Scientist: How does an antibody grip helices that mix acidic and basic side chains with hydrophobic ones? That is the surface presented by the DUF3194 domain-containing protein from unclassified Candidatus Bathyarchaeota.

The target sequence is: MRKMRLTYEQLERLCEIAEEAARRYITSRIPKRRISDISISVDSMDSETLNLRVDVEVRLSPVLRYVDVEELVKGAVNAAFKTAEDYLREISCHSRQSNP

The starting antibody Fv is: VH: EVQLQESGPSLVKPSQTLSLTCSVTGDSITSDDWSWIRKFPGNKLEYMGYIDSSGGTYYHPSLKSRISITRDTSKNQHYLQLSSVTTEDTATYYCANLFRDYWGEGTLVTVSA VL: DIVLTQSPATLSVTPGDSVSLSCRASQSVSFLLHWYQQKSHESPRLLIKYIDLLRSGIPSRFSGSGSGTDFTLSINSVETEDFGMYFCQQSKSMPYTFGGGTKLEIK

Colleague: It has to suit both charge and shape. Nothing here is measured in a lab: structures and outcomes alike are computed. Numbering is sequential along each chain. HC and LC mark the binder's heavy and light chains, and unmarked residues are the target's. Each variant is built on the best design so far, the reference.

Scientist: Which way does binding move with tyrosine in place of HC Arg100 and valine in place of LC Lys49?

Colleague: Sharply downward, by prediction, with no reliable pose. In the reference, HC Arg100 in CDR-H3 forms a salt bridge with Asp86, though it lies near the like-charged Arg89, and framework LC Lys49 rests against Glu90. Removing both positive charges beside these acids may be the cost.

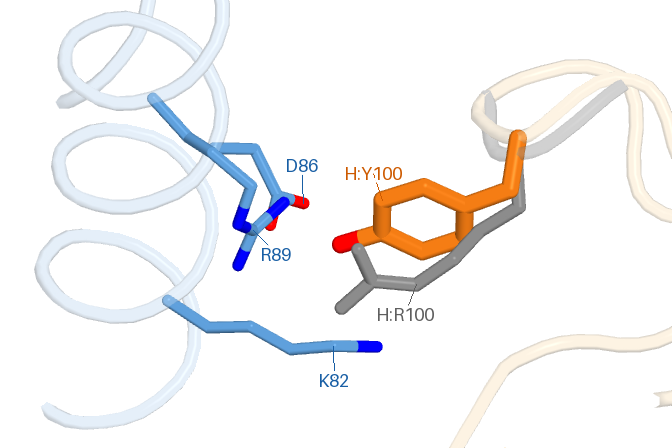
Tyrosine in place of HC Arg100, overlaid on the earlier pose near Lys82, Asp86 and Arg89, with the old side chain gray, the new one orange and target residues blue. In every panel, a dashed line is a polar contact in that particular model; the text follows the consensus of the predictions, so the two can differ.

Scientist: Is binding gained or reduced with valine in place of HC Asp52 and aspartate in place of HC Arg100?

Colleague: Greatly reduced in the prediction, with no dependable pose. Valine cannot keep the CDR-H2 salt bridge to Arg29, and aspartate would bring a negative charge toward Asp86. Either could be responsible.

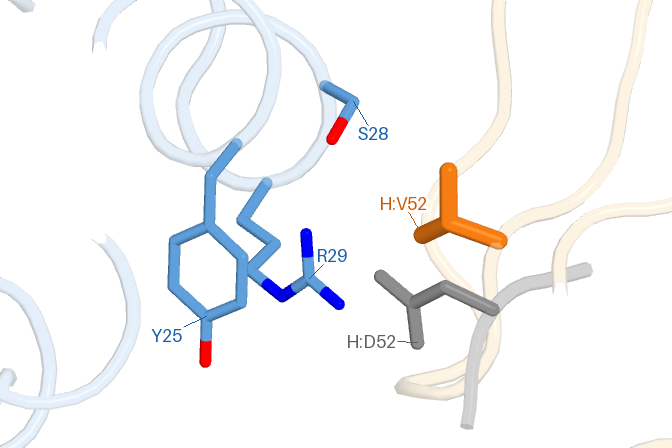
Valine in place of HC Asp52, with Tyr25, Ser28 and Arg29.

Scientist: Which binds more tightly, the reference or a variant with lysine in place of HC Arg100 and tryptophan in place of LC Tyr50?

Colleague: The reference is predicted to, by far, and the variant's placement is uncertain. LC Tyr50 in CDR-L2 nestles against Ile17 and Tyr87, where tryptophan may be too bulky. Lysine keeps the charge, but this pair cannot clear it.

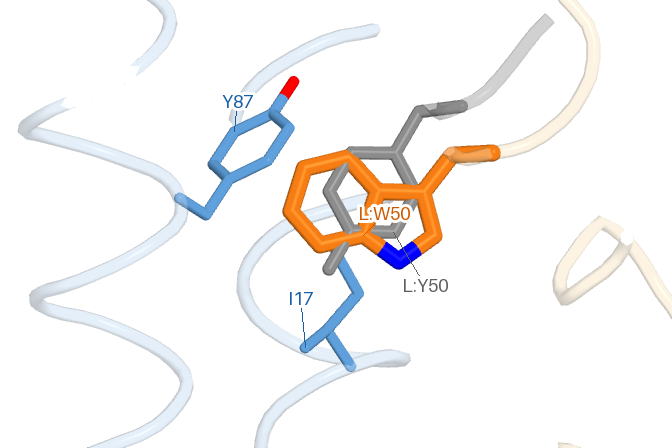
Tryptophan in place of LC Tyr50, with Ile17 and Tyr87.

Scientist: Does it help or hurt to put leucine in place of LC Phe31 and aspartate in place of LC Ser91?

Colleague: It is predicted to help greatly, and this becomes the reference. LC Leu31 in CDR-L1 covers Arg13, Glu16 and Ile17, as the ring did. In CDR-L3, where serine had no stable contact, LC Asp91 makes a backbone hydrogen bond with Arg24. HC Tyr50 gains a hydrogen bond to Arg29, and HC Phe99 meets Lys82 and Thr83, while LC Lys92 loses its bridge to Glu16 and LC Met94 leaves Arg24. The binder seems to reseat itself, and neither change can take sole credit.

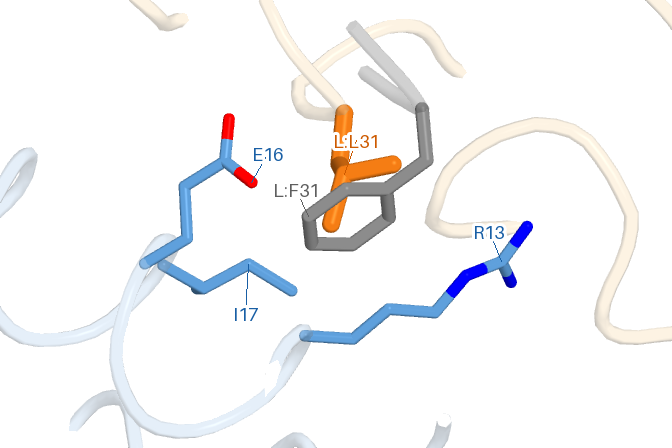
Leucine in place of LC Phe31, with Arg13, Glu16 and Ile17.

Scientist: Where does binding go with serine in place of HC Asp32 and tyrosine in place of LC Lys49?

Colleague: Far down in the model, without a trustworthy pose. HC Asp32 in CDR-H1 pairs with Lys82, and LC Lys49 now bridges to Asp86 while touching Glu90. Neither neutral replacement can form a salt bridge.

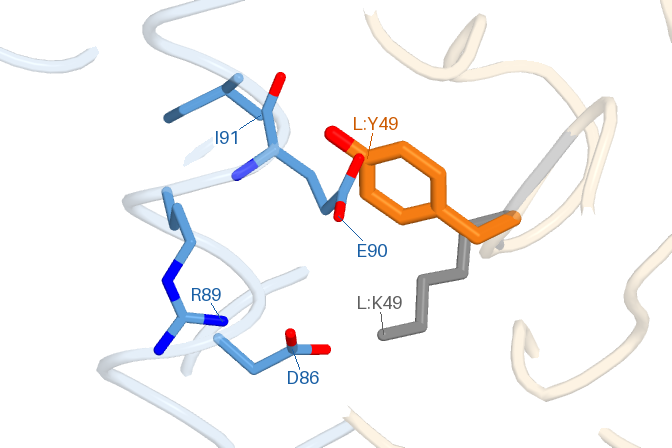
Tyrosine in place of LC Lys49, overlaid on the earlier pose near Asp86, Arg89, Glu90 and Ile91.

Scientist: Is binding gained or reduced with just asparagine in place of HC Asp32?

Colleague: Neither; predicted binding is about unchanged. The bridge to Lys82 dwindles to a glancing touch and HC Phe99 leaves that lysine, while LC Tyr96 gains a hydrogen bond to Arg24. This charge looks dispensable, which casts suspicion on LC Lys49's replacement in the previous variant.

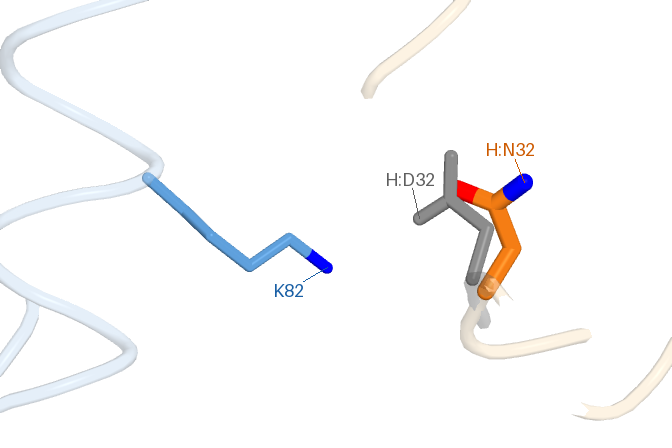
Asparagine in place of HC Asp32, with Lys82.

Scientist: Compare isoleucine in place of LC Tyr50 with the reference. Which holds tighter?

Colleague: The reference, by a wide predicted margin; the variant finds no convincing pose. The tyrosine lies against Ile17 and Tyr87 and now also hydrogen bonds to Asp86. Isoleucine is hydrophobic but lacks the flat ring and the hydroxyl, so hydrophobicity alone seems insufficient.

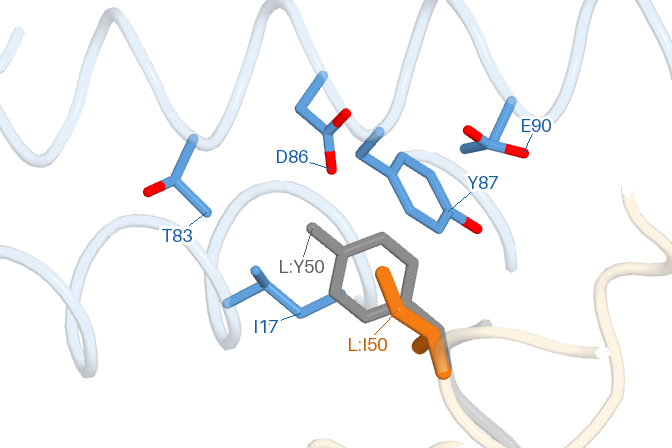
Isoleucine in place of LC Tyr50, overlaid on the earlier pose near Ile17, Thr83, Asp86, Tyr87 and Glu90.

Scientist: Do leucine in place of HC Phe99 and glycine in place of HC Arg100 help or hurt?

Colleague: They are predicted to hurt badly, leaving no reliable pose. HC Phe99 spreads over Lys82, Thr83 and Asp86, while HC Arg100 has no steady contact in this reference. Leucine may fit poorly, or glycine may loosen CDR-H3.

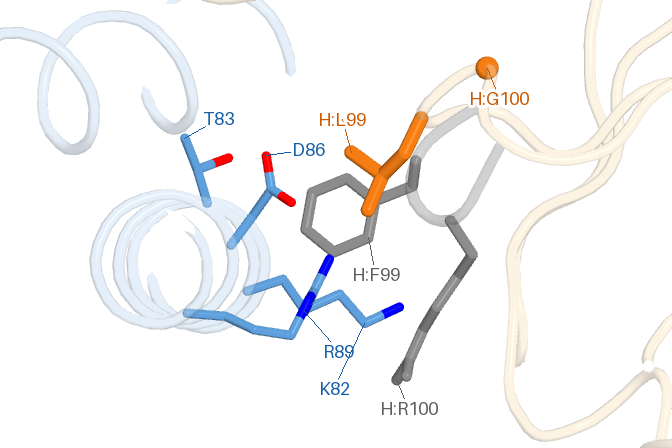
Leucine in place of HC Phe99 and glycine in place of HC Arg100, with Lys82, Thr83, Asp86 and Arg89.

Scientist: In what direction, if any, does valine in place of LC Leu32 move binding?

Colleague: Downward, as modelled. This CDR-L1 leucine touches Ile17 and Glu20, whereas valine reaches only Glu20. LC Leu53 also loses Ile91, though LC Tyr96 gains a hydrogen bond to Arg24. The shorter side chain probably leaves hydrophobic surface uncovered.

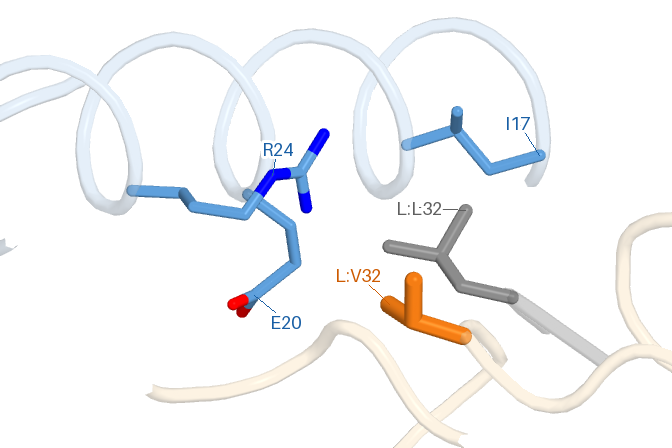
Valine in place of LC Leu32, with Ile17, Glu20 and Arg24.

Scientist: Is binding gained or reduced with lysine in place of LC Ser56?

Colleague: Neither, the prediction says, so the reference stays. The CDR-L2 serine only grazes Cys93, and lysine settles against it. LC Arg55 adds packing with Glu90, and LC Asp91 bridges to Arg24, yet these extra contacts bring no evident benefit.

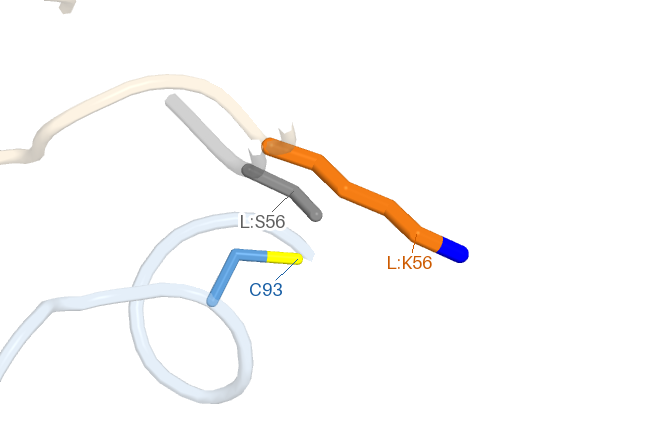
Lysine in place of LC Ser56, with Cys93.

Scientist: Which binds better, tryptophan in place of HC Asp52 or the reference?

Colleague: The reference is expected to. Tryptophan trades the Arg29 salt bridge for packing against Ser28 and Arg29. HC Tyr50 loses its hydrogen bond to Arg29, LC Ser30 loses its own to Glu16, and LC Leu32 leaves Ile17. New contacts from LC Ser56 to Glu90 and LC Asp91 to Arg24 apparently don't compensate. A small acid seems to suit this spot better.

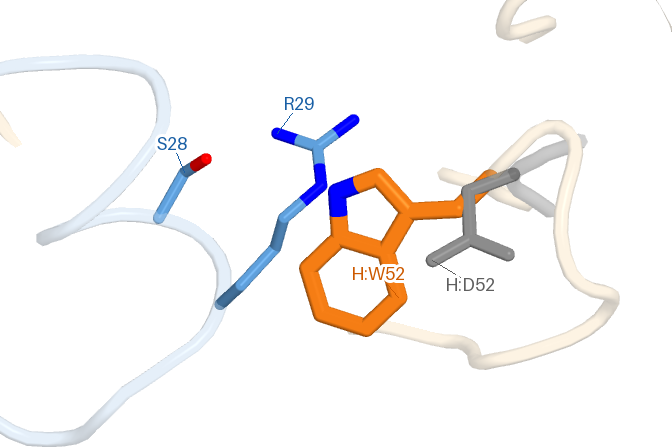
Tryptophan in place of HC Asp52 beside Ser28 and Arg29, with the old binder overlaid on the new pose.

Scientist: Do tyrosine in place of LC Leu32 and asparagine in place of LC Lys49 help or hurt?

Colleague: They hurt severely in the prediction, and no pose is credible. Tyrosine could crowd the leucine's space by Ile17 and Glu20, and asparagine lacks the reach and charge that LC Lys49 offers Asp86 and Glu90.

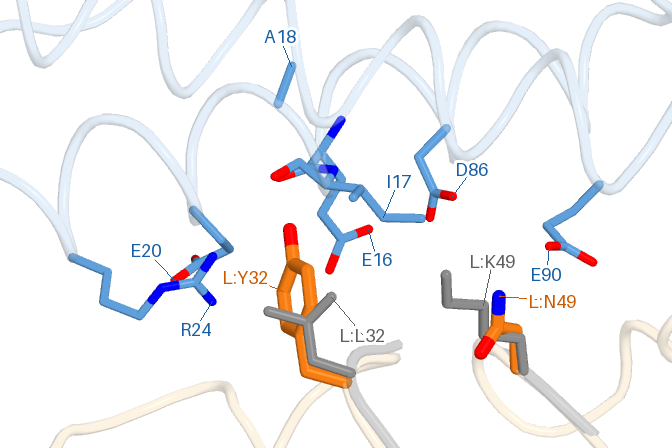
Tyrosine in place of LC Leu32 and asparagine in place of LC Lys49, overlaid on the earlier pose near Glu16, Ile17, Glu20, Asp86 and Glu90.

Scientist: Which way does binding move with only lysine in place of HC Arg100?

Colleague: Predicted binding stays about where it is, and so does the reference. Neither side chain holds a steady target contact. That points toward tryptophan at LC position 50 as the earlier problem, though the reference was different then.

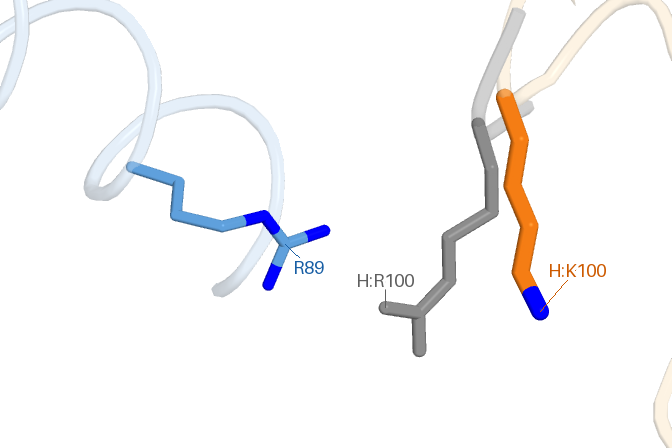
Lysine in place of HC Arg100, with Arg89.

Scientist: Is binding gained or reduced with methionine in place of HC Phe99?

Colleague: Gained, by prediction, making this the reference. Methionine keeps Lys82 and Asp86 but gives up Thr83. Meanwhile HC Tyr58 meets Ser28, LC Met94 returns to Arg24, and LC Tyr96 hydrogen bonds to that arginine. A flexible, unbranched side chain may let the other loops settle closer.

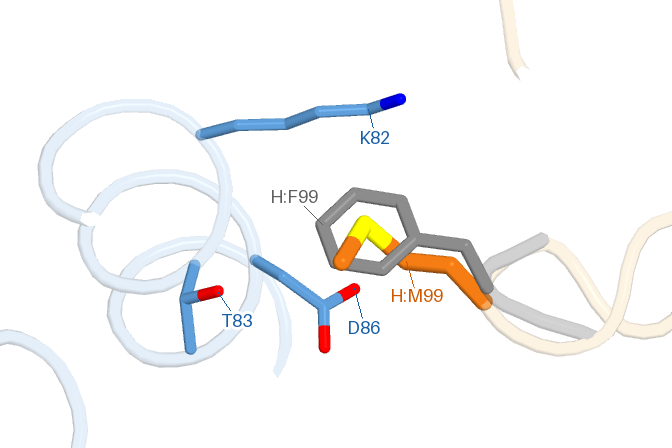
Methionine in place of HC Phe99, with Lys82, Thr83 and Asp86.

Scientist: Does the reference or glutamate in place of HC Tyr58 bind more tightly?

Colleague: The reference, by a large computed margin. In CDR-H2, glutamate keeps the tyrosine's contact with Ser28 and adds packing and a salt bridge with Arg29. LC Asp91 bridges to Arg24 and LC Leu54 gains a backbone hydrogen bond with His94, while LC Met94 loses Arg24. These contacts don't explain so large a drop.

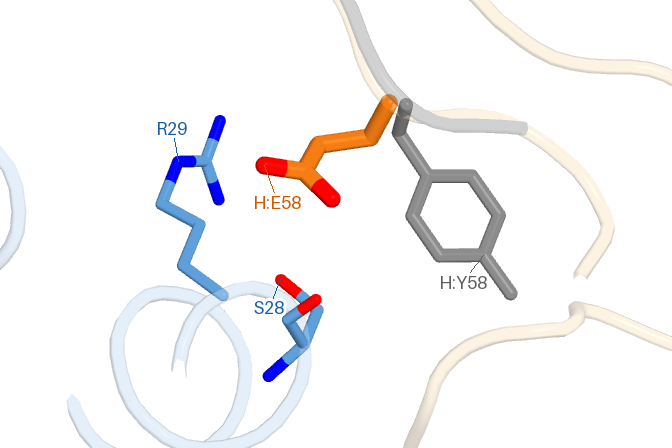
Glutamate in place of HC Tyr58, with Ser28 and Arg29.

Scientist: Do tyrosine in place of HC Met99 and aspartate in place of LC Ser30 help or hurt?

Colleague: They hurt greatly, as modelled, and the pose becomes uncertain. LC Ser30 in CDR-L1 hydrogen bonds to Glu16, which could repel aspartate. Tyrosine puts a rigid ring where methionine lies along Lys82 and Asp86. The effects can't be separated.

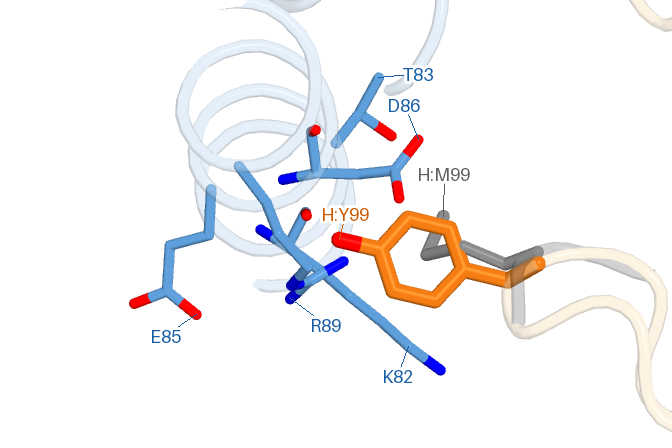
Tyrosine in place of HC Met99, overlaid on the earlier pose near Lys82, Thr83, Glu85, Asp86 and Arg89.

Scientist: Where does binding go with tyrosine in place of LC Leu32 and phenylalanine in place of LC Tyr96?

Colleague: Downward, by prediction. LC Tyr32 keeps Ile17 and Glu20, reaches Thr83, and hydrogen bonds to the backbone of Ile17 and Ala21. LC Phe96 in CDR-L3 still touches Arg24 but lacks the hydroxyl that bonded to it, a plausible cost. LC Lys92 leaves Glu20, while LC Asp91 bridges to Arg24. Since LC Tyr32 can be accommodated here, its earlier partner, LC Asn49, looks more suspect.

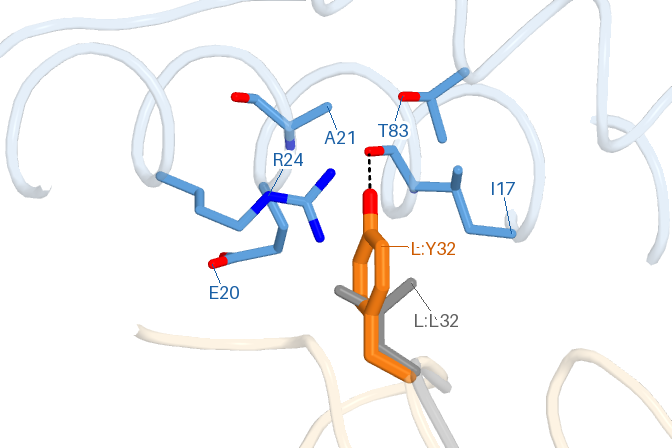
Tyrosine in place of LC Leu32, with Ile17, Glu20, Ala21, Arg24 and Thr83.

Scientist: Which design comes out best overall?

Colleague: The one carrying LC Leu31, LC Asp91 and HC Met99. It is predicted to bind far better than the start, with a confidently modelled interface.

Its sequence is: VH: EVQLQESGPSLVKPSQTLSLTCSVTGDSITSDDWSWIRKFPGNKLEYMGYIDSSGGTYYHPSLKSRISITRDTSKNQHYLQLSSVTTEDTATYYCANLMRDYWGEGTLVTVSA VL: DIVLTQSPATLSVTPGDSVSLSCRASQSVSLLLHWYQQKSHESPRLLIKYIDLLRSGIPSRFSGSGSGTDFTLSINSVETEDFGMYFCQQDKSMPYTFGGGTKLEIK

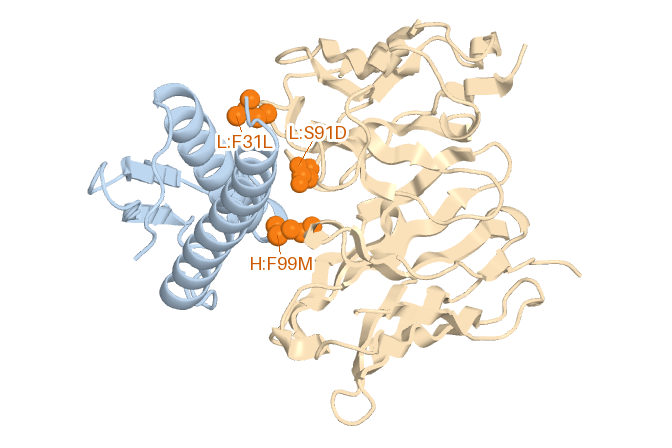
The whole final complex, with the target pale blue, the binder pale orange and side chains that differ from the start as orange spheres.

Scientist: So what does this target want from a binder?

Colleague: The predictions favor a tyrosine at LC 50, covering Ile17 and Tyr87 and bonding to Asp86, with leucine at LC 32 also reaching Ile17. They favor LC Leu31 and LC Asp91 as a pair, and flexible methionine at HC 99 along Lys82 and Asp86. Near Ser28 and Arg29, they prefer aspartate at HC 52 and tyrosine at HC 58. Lysine at LC 49, facing Asp86 and Glu90, and LC Tyr96's hydroxyl at Arg24 look worth keeping, though that evidence comes only from paired changes.

HC 32 tolerates asparagine, and HC 100 and LC 56 tolerate lysine. The predictions argue against losing the ring at LC 50, shortening LC 32, putting hydrophobic bulk at HC 52, or assuming that another salt bridge means tighter binding.